# Mutating a minibinder against an Hpt domain-containing protein

The target was an Hpt domain-containing protein from Hyphomicrobiales.

Target sequence: MAKRVTPVVDDTEADMTDAGLGIDETTVFIQPPNDLRKKTRPSARKAGDPDPVAAAEAALQRMAESFDGWMTEETQRLAALWTQADASGFDPELRSDFYRAAHDIKGQAATLGYPIAGRIAASLCRLLDGTAPERMPRELVRQHVQSVRAIISENAREDSSDTARLLADRLDEVTDDYLEQIATAA

Starting binder: MISLDEFKKLSVDEQEKAFKEYAKELKQSSESNGEDLFEQLNYLLILFIYLMKKKKKKKKKKK

Modelled complex:
């Protein structure tokens, strides 16, 4: 695809979508020799045949999209159960359903390409296990759910792991601090 | 701490540095009360979302 020269205009409400477009597209150039080269050779390529590299990339894309679909559905289920549990004051059945949704993400996310989301779900499971309903820190629970949603909706896979890891580190730290605080409260 | 409007103007590399710097500042703060902790986490999450969207746009611009 030719480089898209039309910038995406940043809407006020979608203020995160605009990017400094000039940097990326300038970069490169230019250069590959347009020869027959590099492809080496003369294997029996025909006009119109799919480039093997492009075919492999397309296959990987379809697998990633399937995994993203599964993660999106699980994350939507987690968020919906959070809303129901929160509205009910953590009714035992809704809390159990919410915990199971978090536990499913904890168990599956790394395999599906989102190890940091799985780590955040594990922190959420620890928080839910360690906290009675009347002491449940609703804001912290919501922040765990929203962090999983952000990782999945922005496709923050392993190759984006540094910043997602720092987010997960902070959630773990605050969760540990909270659990320690309620364990020592007289 | 950088404002969100200033953060949005940064390049991907600069946003990543600013995010890491903010995360480091939060880790060093041990005296925040619970409300400040939750507000700080929320802001960290907002910065994360902006950074990931900008990285995603940069990858899409490849020819």
């Amino acid at each position: 695809m030719a480089k898209r020269v039309t910038p995406v205009v940043d809407d006020t409400e979608a203020d995160m979508t605009d990017a400094g477009l000039g940097i990326d597209e300038t970069t490169v150039f230019i250069q590959p020799p347009n020869d027959l080269r590099k492809k080496t050779r003369p294997s029996a390529r025909k006009a119109g045949d799919p480039d093997p590299v492009a075919a492999a990339e397309a296959a990987l894309q379809r697998m990633a999209e399937s995994f993203d679909g599964w993660m999106t559905e699980e994350t939507q289920r987690l968020a919906a159960l959070w809303t129901q549990a929160d509205a009910s004051g953590f009714d035992p059945e809704l809390r159990s359903d919410f915990y199971r949704a978090a536990h499913d993400i904890k168990g599956q996310a790394a395999t599906l390409g989102y190890p940091i989301a799985g780590r955040i779900a594990a922190s959420l499971c620890r928080l839910l296990d360690g906290t009675a309903p009347e002491r449940m820190p609703r804001e912290l629970v919501r922040q765990h759910v929203q962090s999983v949603r952000a990782i999945i909706s922005e496709n923050a896979r392993e190759d984006s792991s540094d910043t997602a890891r720092l987010l997960a580190d902070r959630l773990d730290e605050v969760t540990d601090d909270y659990l320690e605080q309620i364990a020592t409260a007289a | 701490m950088i404002s969100l409007d200033e953060f949005k103007k940064l390049s991907v590399d600069e946003q990543e540095k600013a995010f890491k710097e903010y995360a480091k500042e939060l880790k060093q703060s041990s005296e925040s009360n619970g409300e400040d902790l939750f507000e700080q986490l929320n802001y960290l999450l907002i910065l994360f979302i902006y950074l990931m969207k900008k990285k995603k746009k940069k990858k899409k611009k490849k020819k």

All structures and binding outcomes described here were computed by a model, and none was measured.

1. With L41K + L45Y + K53Y in the binder, computed binding went down sharply. The model could no longer place the mutant reliably, so only the old contacts offer a clue. L41 had sat among target Q143, R170, L171 and V174, L45 against target Q146 and S147, and K53 against target E154. A lysine in the partly hydrophobic site beside an arginine was plausibly costly, though either tyrosine could have contributed.

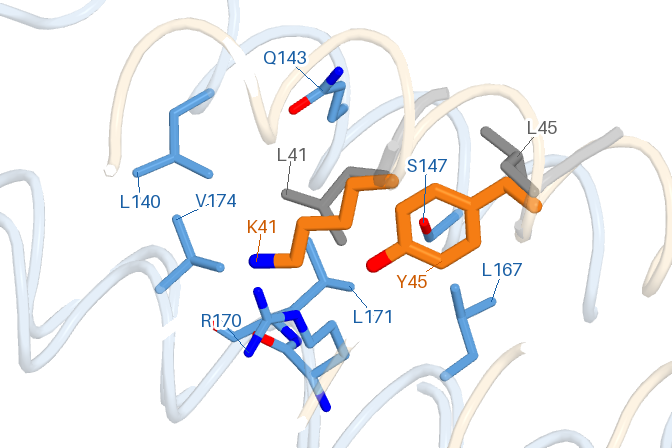
L41->K and L45->Y laid onto the earlier pose near target Q143, S147, R170 and L171, with old side chains gray, new ones orange and target residues blue. The close-ups each come from a single predicted structure, whose polar contacts are dashed; the description keeps to bonds found in a majority of the models.

2. K20->D + L26->Q left predicted binding about where it was. In the binder's second helix, position 20 gave up its salt bridge to target D162 but still lay against target L166, while Q26 only grazed target R170. Binder K53 picked up a salt bridge to target E154. Either that compensated, or neither original side chain was contributing much.

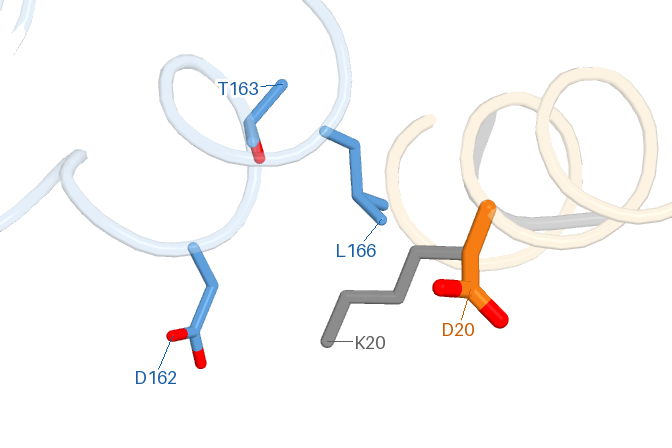
K20->D with target D162, T163 and L166.

3. The predicted effect of K27->Y + L41->I + M52->R was negative. Y27 reached target R170 as well as E173, and R52 hydrogen-bonded to the target backbone at E154 and N155. However, I41 lost the leucine's contact with target R170, and the binder shifted. The β-branched isoleucine may have fitted less well, but its effect could not be separated from the other two.

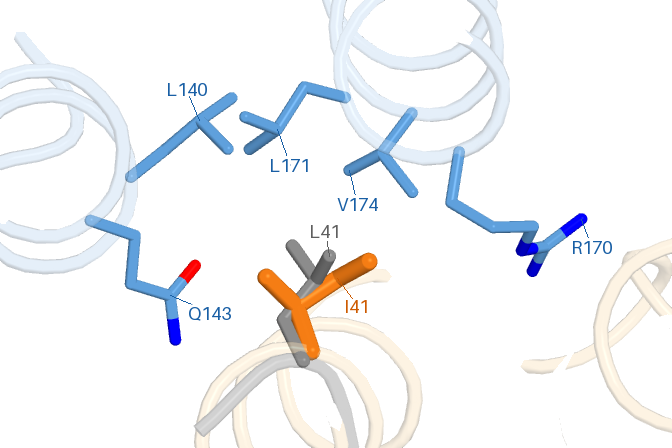
L41->I among target L140, Q143, R170, L171 and V174.

4. S11->R + L26->I made no real difference to computed binding. Binder position 11 lay in a loop and had no lasting contact with the target as either residue. I26 rested on target R170 just as the leucine had, again suggesting an undemanding position.

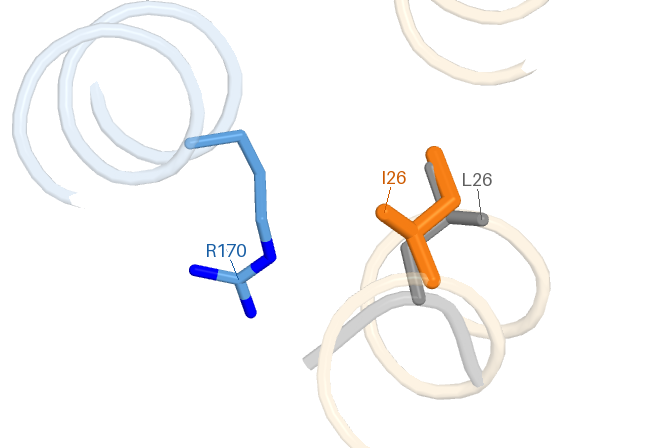
L26->I beside target R170, with the old binder laid onto the new pose.

5. By the model, F38->L + L51->V was about as likely to bind as the parent sequence. Both mutations shrank side chains in the binder's third helix. L38 let go of target P137 and V174 but kept E139, L140 and the backbone hydrogen bond to Q143, while V51 hardly reached target T163. The full reach of the phenyl ring was apparently dispensable.

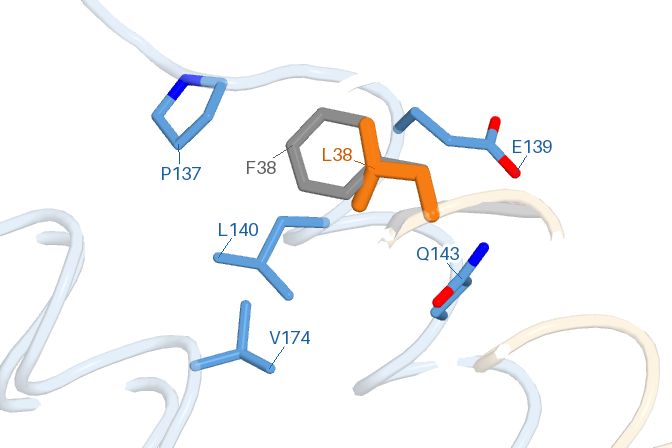
F38->L with target P137, E139, L140, Q143 and V174.

6. The F19->N + L41->M mutant was predicted to bind much more weakly. F19 had covered target T163 and L166, which the small, polar asparagine only brushed. M41 stayed in its site, trading target V174 for L167. Lost hydrophobic cover at 19 was a reasonable explanation, although the more flexible methionine may also have cost something.

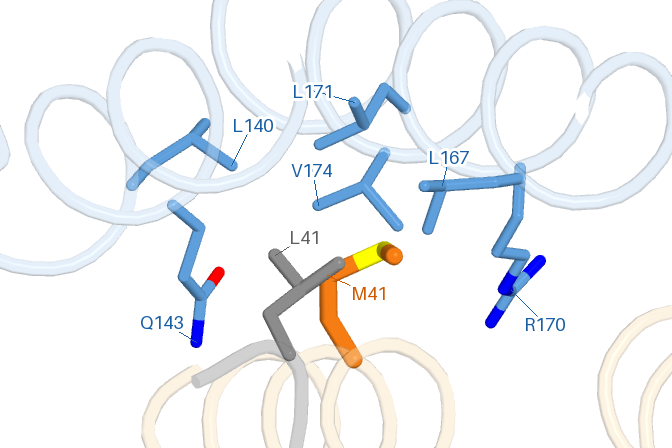
L41->M among target Q143, L167, R170, L171 and V174.

7. Computed binding fell with F48->L + K58->E. The phenylalanine had bridged two target helices, touching A150 and I151 on one and T163, A164 and L167 on the other. Leucine retained just T163 and L167. The pose moved, and binder L26, L37 and K53 lost their contacts too. Since position 58 made no stable contact before or after, an underfilled pocket at 48 was the likelier cause.

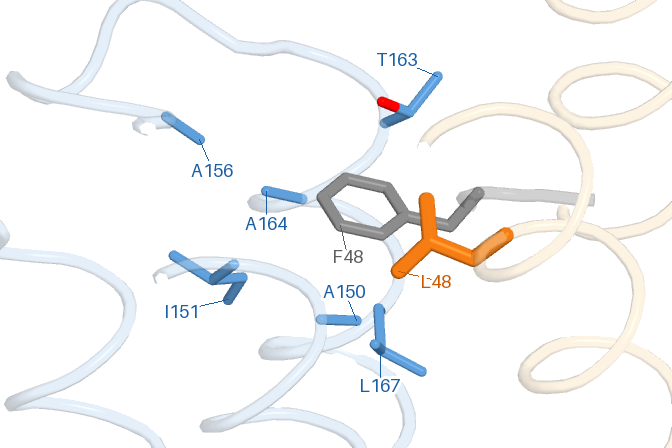
F48->L among target A150, I151, T163, A164 and L167.

8. For L44->V + K61->I, the predicted effect was negligible. L44 had leaned on target L167 and R170, whereas the shorter valine scarcely met L167. Position 61, near the binder's C-terminus, stayed clear of the target. Even a hydrophobic contact close to the middle of the interface could evidently be trimmed.

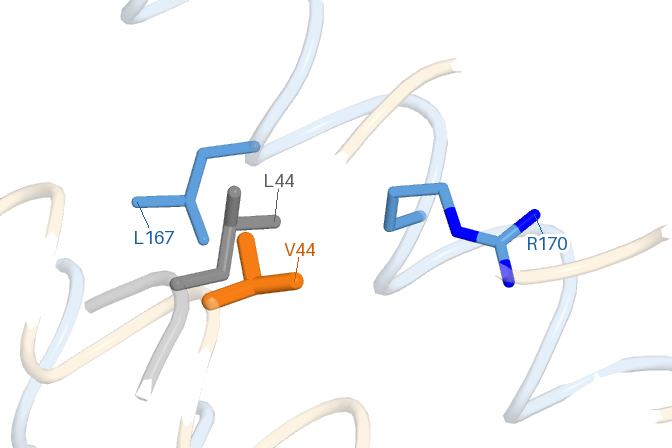
L44->V beside target L167 and R170.

9. L37->N + K61->R was more likely to bind, by the model, and became the parent sequence. N37 kept the leucine's contact with target V174 and added a hydrogen bond to target R170, whose guanidinium group is a natural partner for an amide oxygen. As the pose adjusted, binder L45 reached target Q143, while binder I49 and K53 slipped off target A150 and E154. R61 had no persistent target contact, so N37 was the more plausible source of the gain, though it was not tested alone.

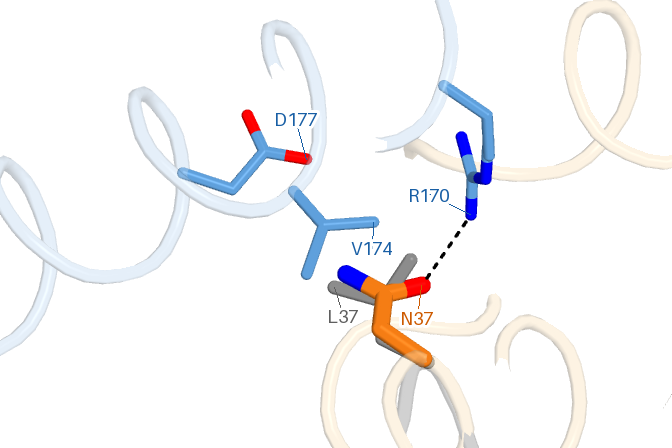
L37->N near target R170, V174 and D177, with the old binder laid onto the new pose.

10. Computed binding held level with L26->M + D36->S + M52->I. M26 still lay on target R170, position 36 stayed out of the interface, and I52 added target A150 to its contact with E154. The binder shifted, breaking the hydrogen bond from N37 to target R170 and bringing binder K27 near that like-charged arginine. Gains and losses may have cancelled, or that hydrogen bond mattered less than it had seemed to.

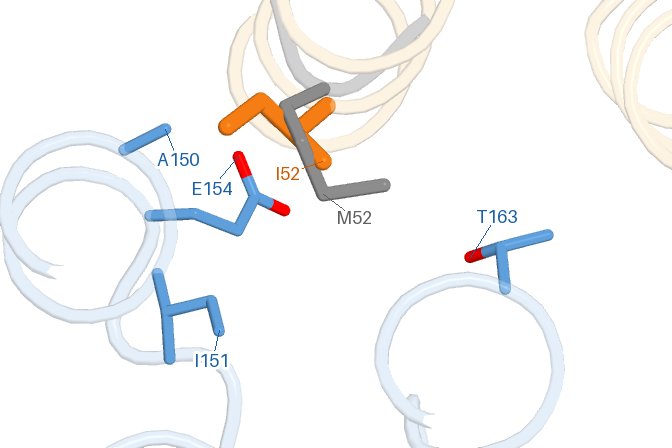
M52->I with target A150, I151, E154 and T163.

11. The model rated K20->G + I46->Y + K56->Y less likely to bind. Glycine removed the salt bridge to target D162 and most of the contact with L166. Y56 lost the hydrogen bonds to target S153 and E154, position 46 remained out of contact, and the pose changed. Because mutant 2 had tolerated losing the same salt bridge, better suspects were the lost packing, glycine's poor helix propensity and the missing bonds at 56.

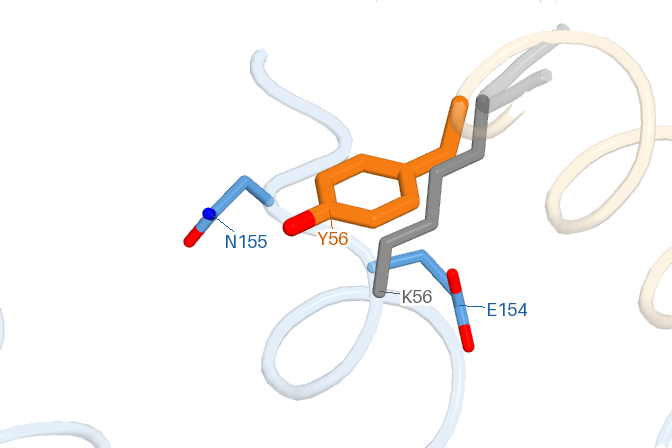
K56->Y near target E154 and N155, with the old binder laid onto the new pose.

12. I46->M + L51->Q + K53->I had a strongly negative predicted effect. Q51 formed a hydrogen bond to target T163, I53 only skimmed target E154, and M46 did not engage the target. The binder settled differently, with its F19 pulled off target T163 and L166. New hydrogen bonds, including one from binder Q40 to target R170, apparently could not replace that packing. Which mutation drove the shift was unclear.

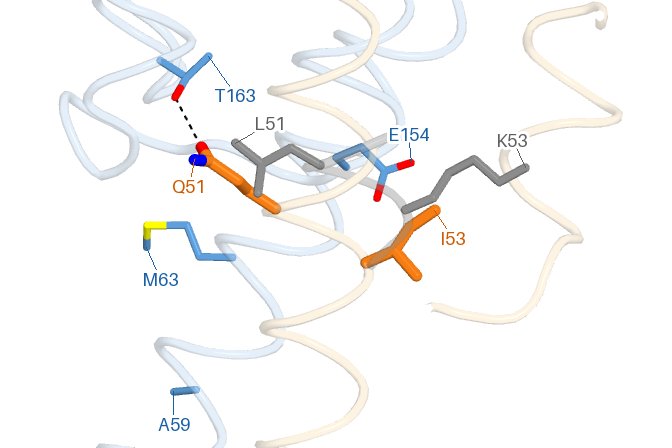
K53->I and L51->Q with target A59, M63, E154 and T163.

13. Computed binding went up with N42->D + L51->Y + M52->L, and this mutant took over as the parent sequence. N42 had only just reached target R142 and Q143, but the similarly sized, negatively charged aspartate made a salt bridge to R142 and a hydrogen bond to Q143. Y51 stayed on target T163, and L52 spread from target E154 to A150 and A156. Binder I49 also regained target A150. Charge pairing and fuller packing could both have helped, and no mutant separated them.

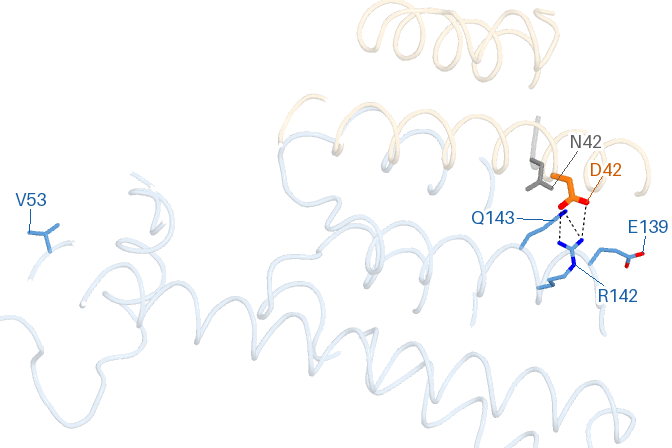
N42->D with target E139, R142 and Q143.

14. F19->V + F48->N + Y51->H was far less likely to bind, by the model, which found no convincing placement for it. All three original rings had met around target T163, with F19 also covering L166 and F48 reaching I151 and L167. Making them smaller or more polar at once probably dismantled this hydrophobic cluster, in keeping with mutants 6 and 7.

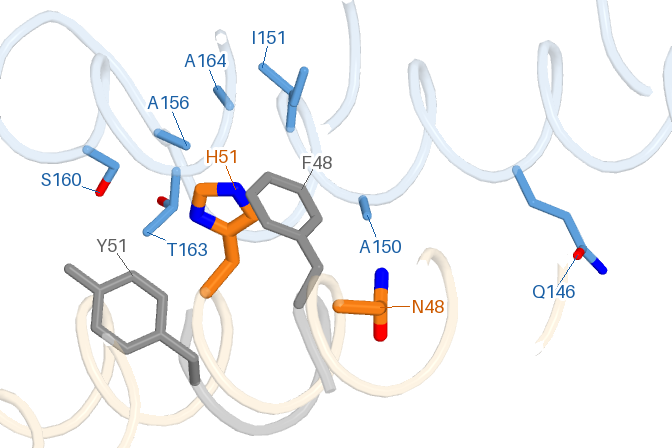
F48->N and Y51->H laid onto the earlier pose near target A150, I151, T163 and A164.

15. The model predicted weaker binding for E16->Q + L45->S + R61->D. Q16 removed a negative charge close to target D162, which would ordinarily help, and position 61 again made no steady contact. Serine, however, gave up the leucine's packing on target Q146 and S147. Binder D42 also stopped packing against target Q143, and binder K53 lost a salt bridge to target E154. The vacated space at 45 seemed the likeliest problem.

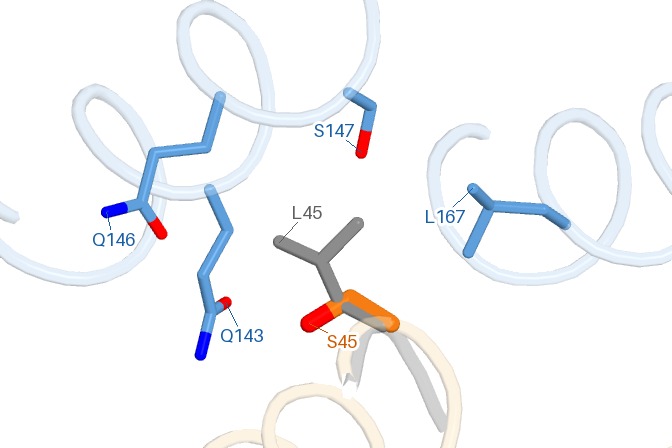
L45->S with target Q143, Q146, S147 and L167.

16. Under L45->K + K53->N, computed binding dropped steeply. K45 hydrogen-bonded to target Q146 in place of the leucine's packing, and N53 lost the salt bridge to target E154. Binder D42 lost its salt bridge to target R142 as well, perhaps disturbed by the new positive charge one helical turn away. Together with mutants 1 and 15, this hinted that position 45 suited a medium-sized aliphatic residue, although its polar neighbours might have suggested otherwise.

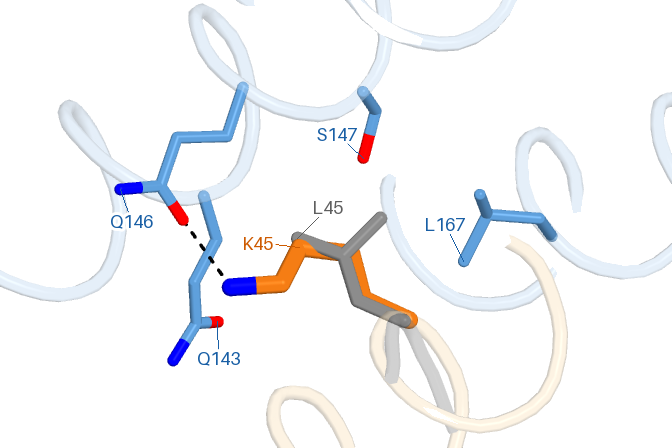
L45->K with target Q143, Q146, S147 and L167.

The best design was mutant 13, carrying L37->N + N42->D + L51->Y + M52->L + K61->R relative to the start. It was predicted to bind more tightly than the starting binder, with a confidently modelled interface.

Final binder: MISLDEFKKLSVDEQEKAFKEYAKELKQSSESNGEDNFEQLDYLLILFIYYLKKKKKKKKRKK

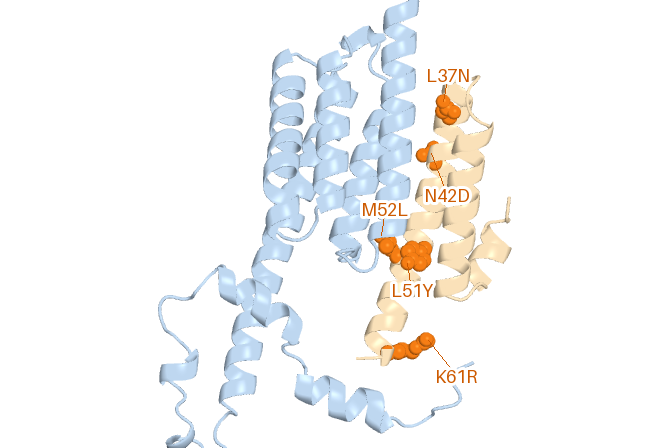
The whole final complex, with the target pale blue, the binder pale orange and side chains that differ from the start as orange spheres.

For this target, the predictions favor a hydrophobic core along the binder's third helix, supported by the second. That means F48 between target I151 and L167, L41 against target L171 and V174, L45 on target Q146 and S147, and F19 over target T163 and L166. Every mutant that altered one of these lowered computed binding, though always alongside other mutations.

Around that core, the model favors an amide at binder position 37 for target R170, a carboxylate at 42 for target R142, a hydrophobic or tyrosine side chain at 51, and an aliphatic one at 52. Lysines at binder 53 and 56, near target E154, look worth keeping, on less direct evidence. Binder positions 26, 38 and 44 tolerated the substitutions tried. The predictions argue against shrinking the rings at 19 and 48, putting lysine at 41 or 45, and trading hydrophobic packing for a new hydrogen bond.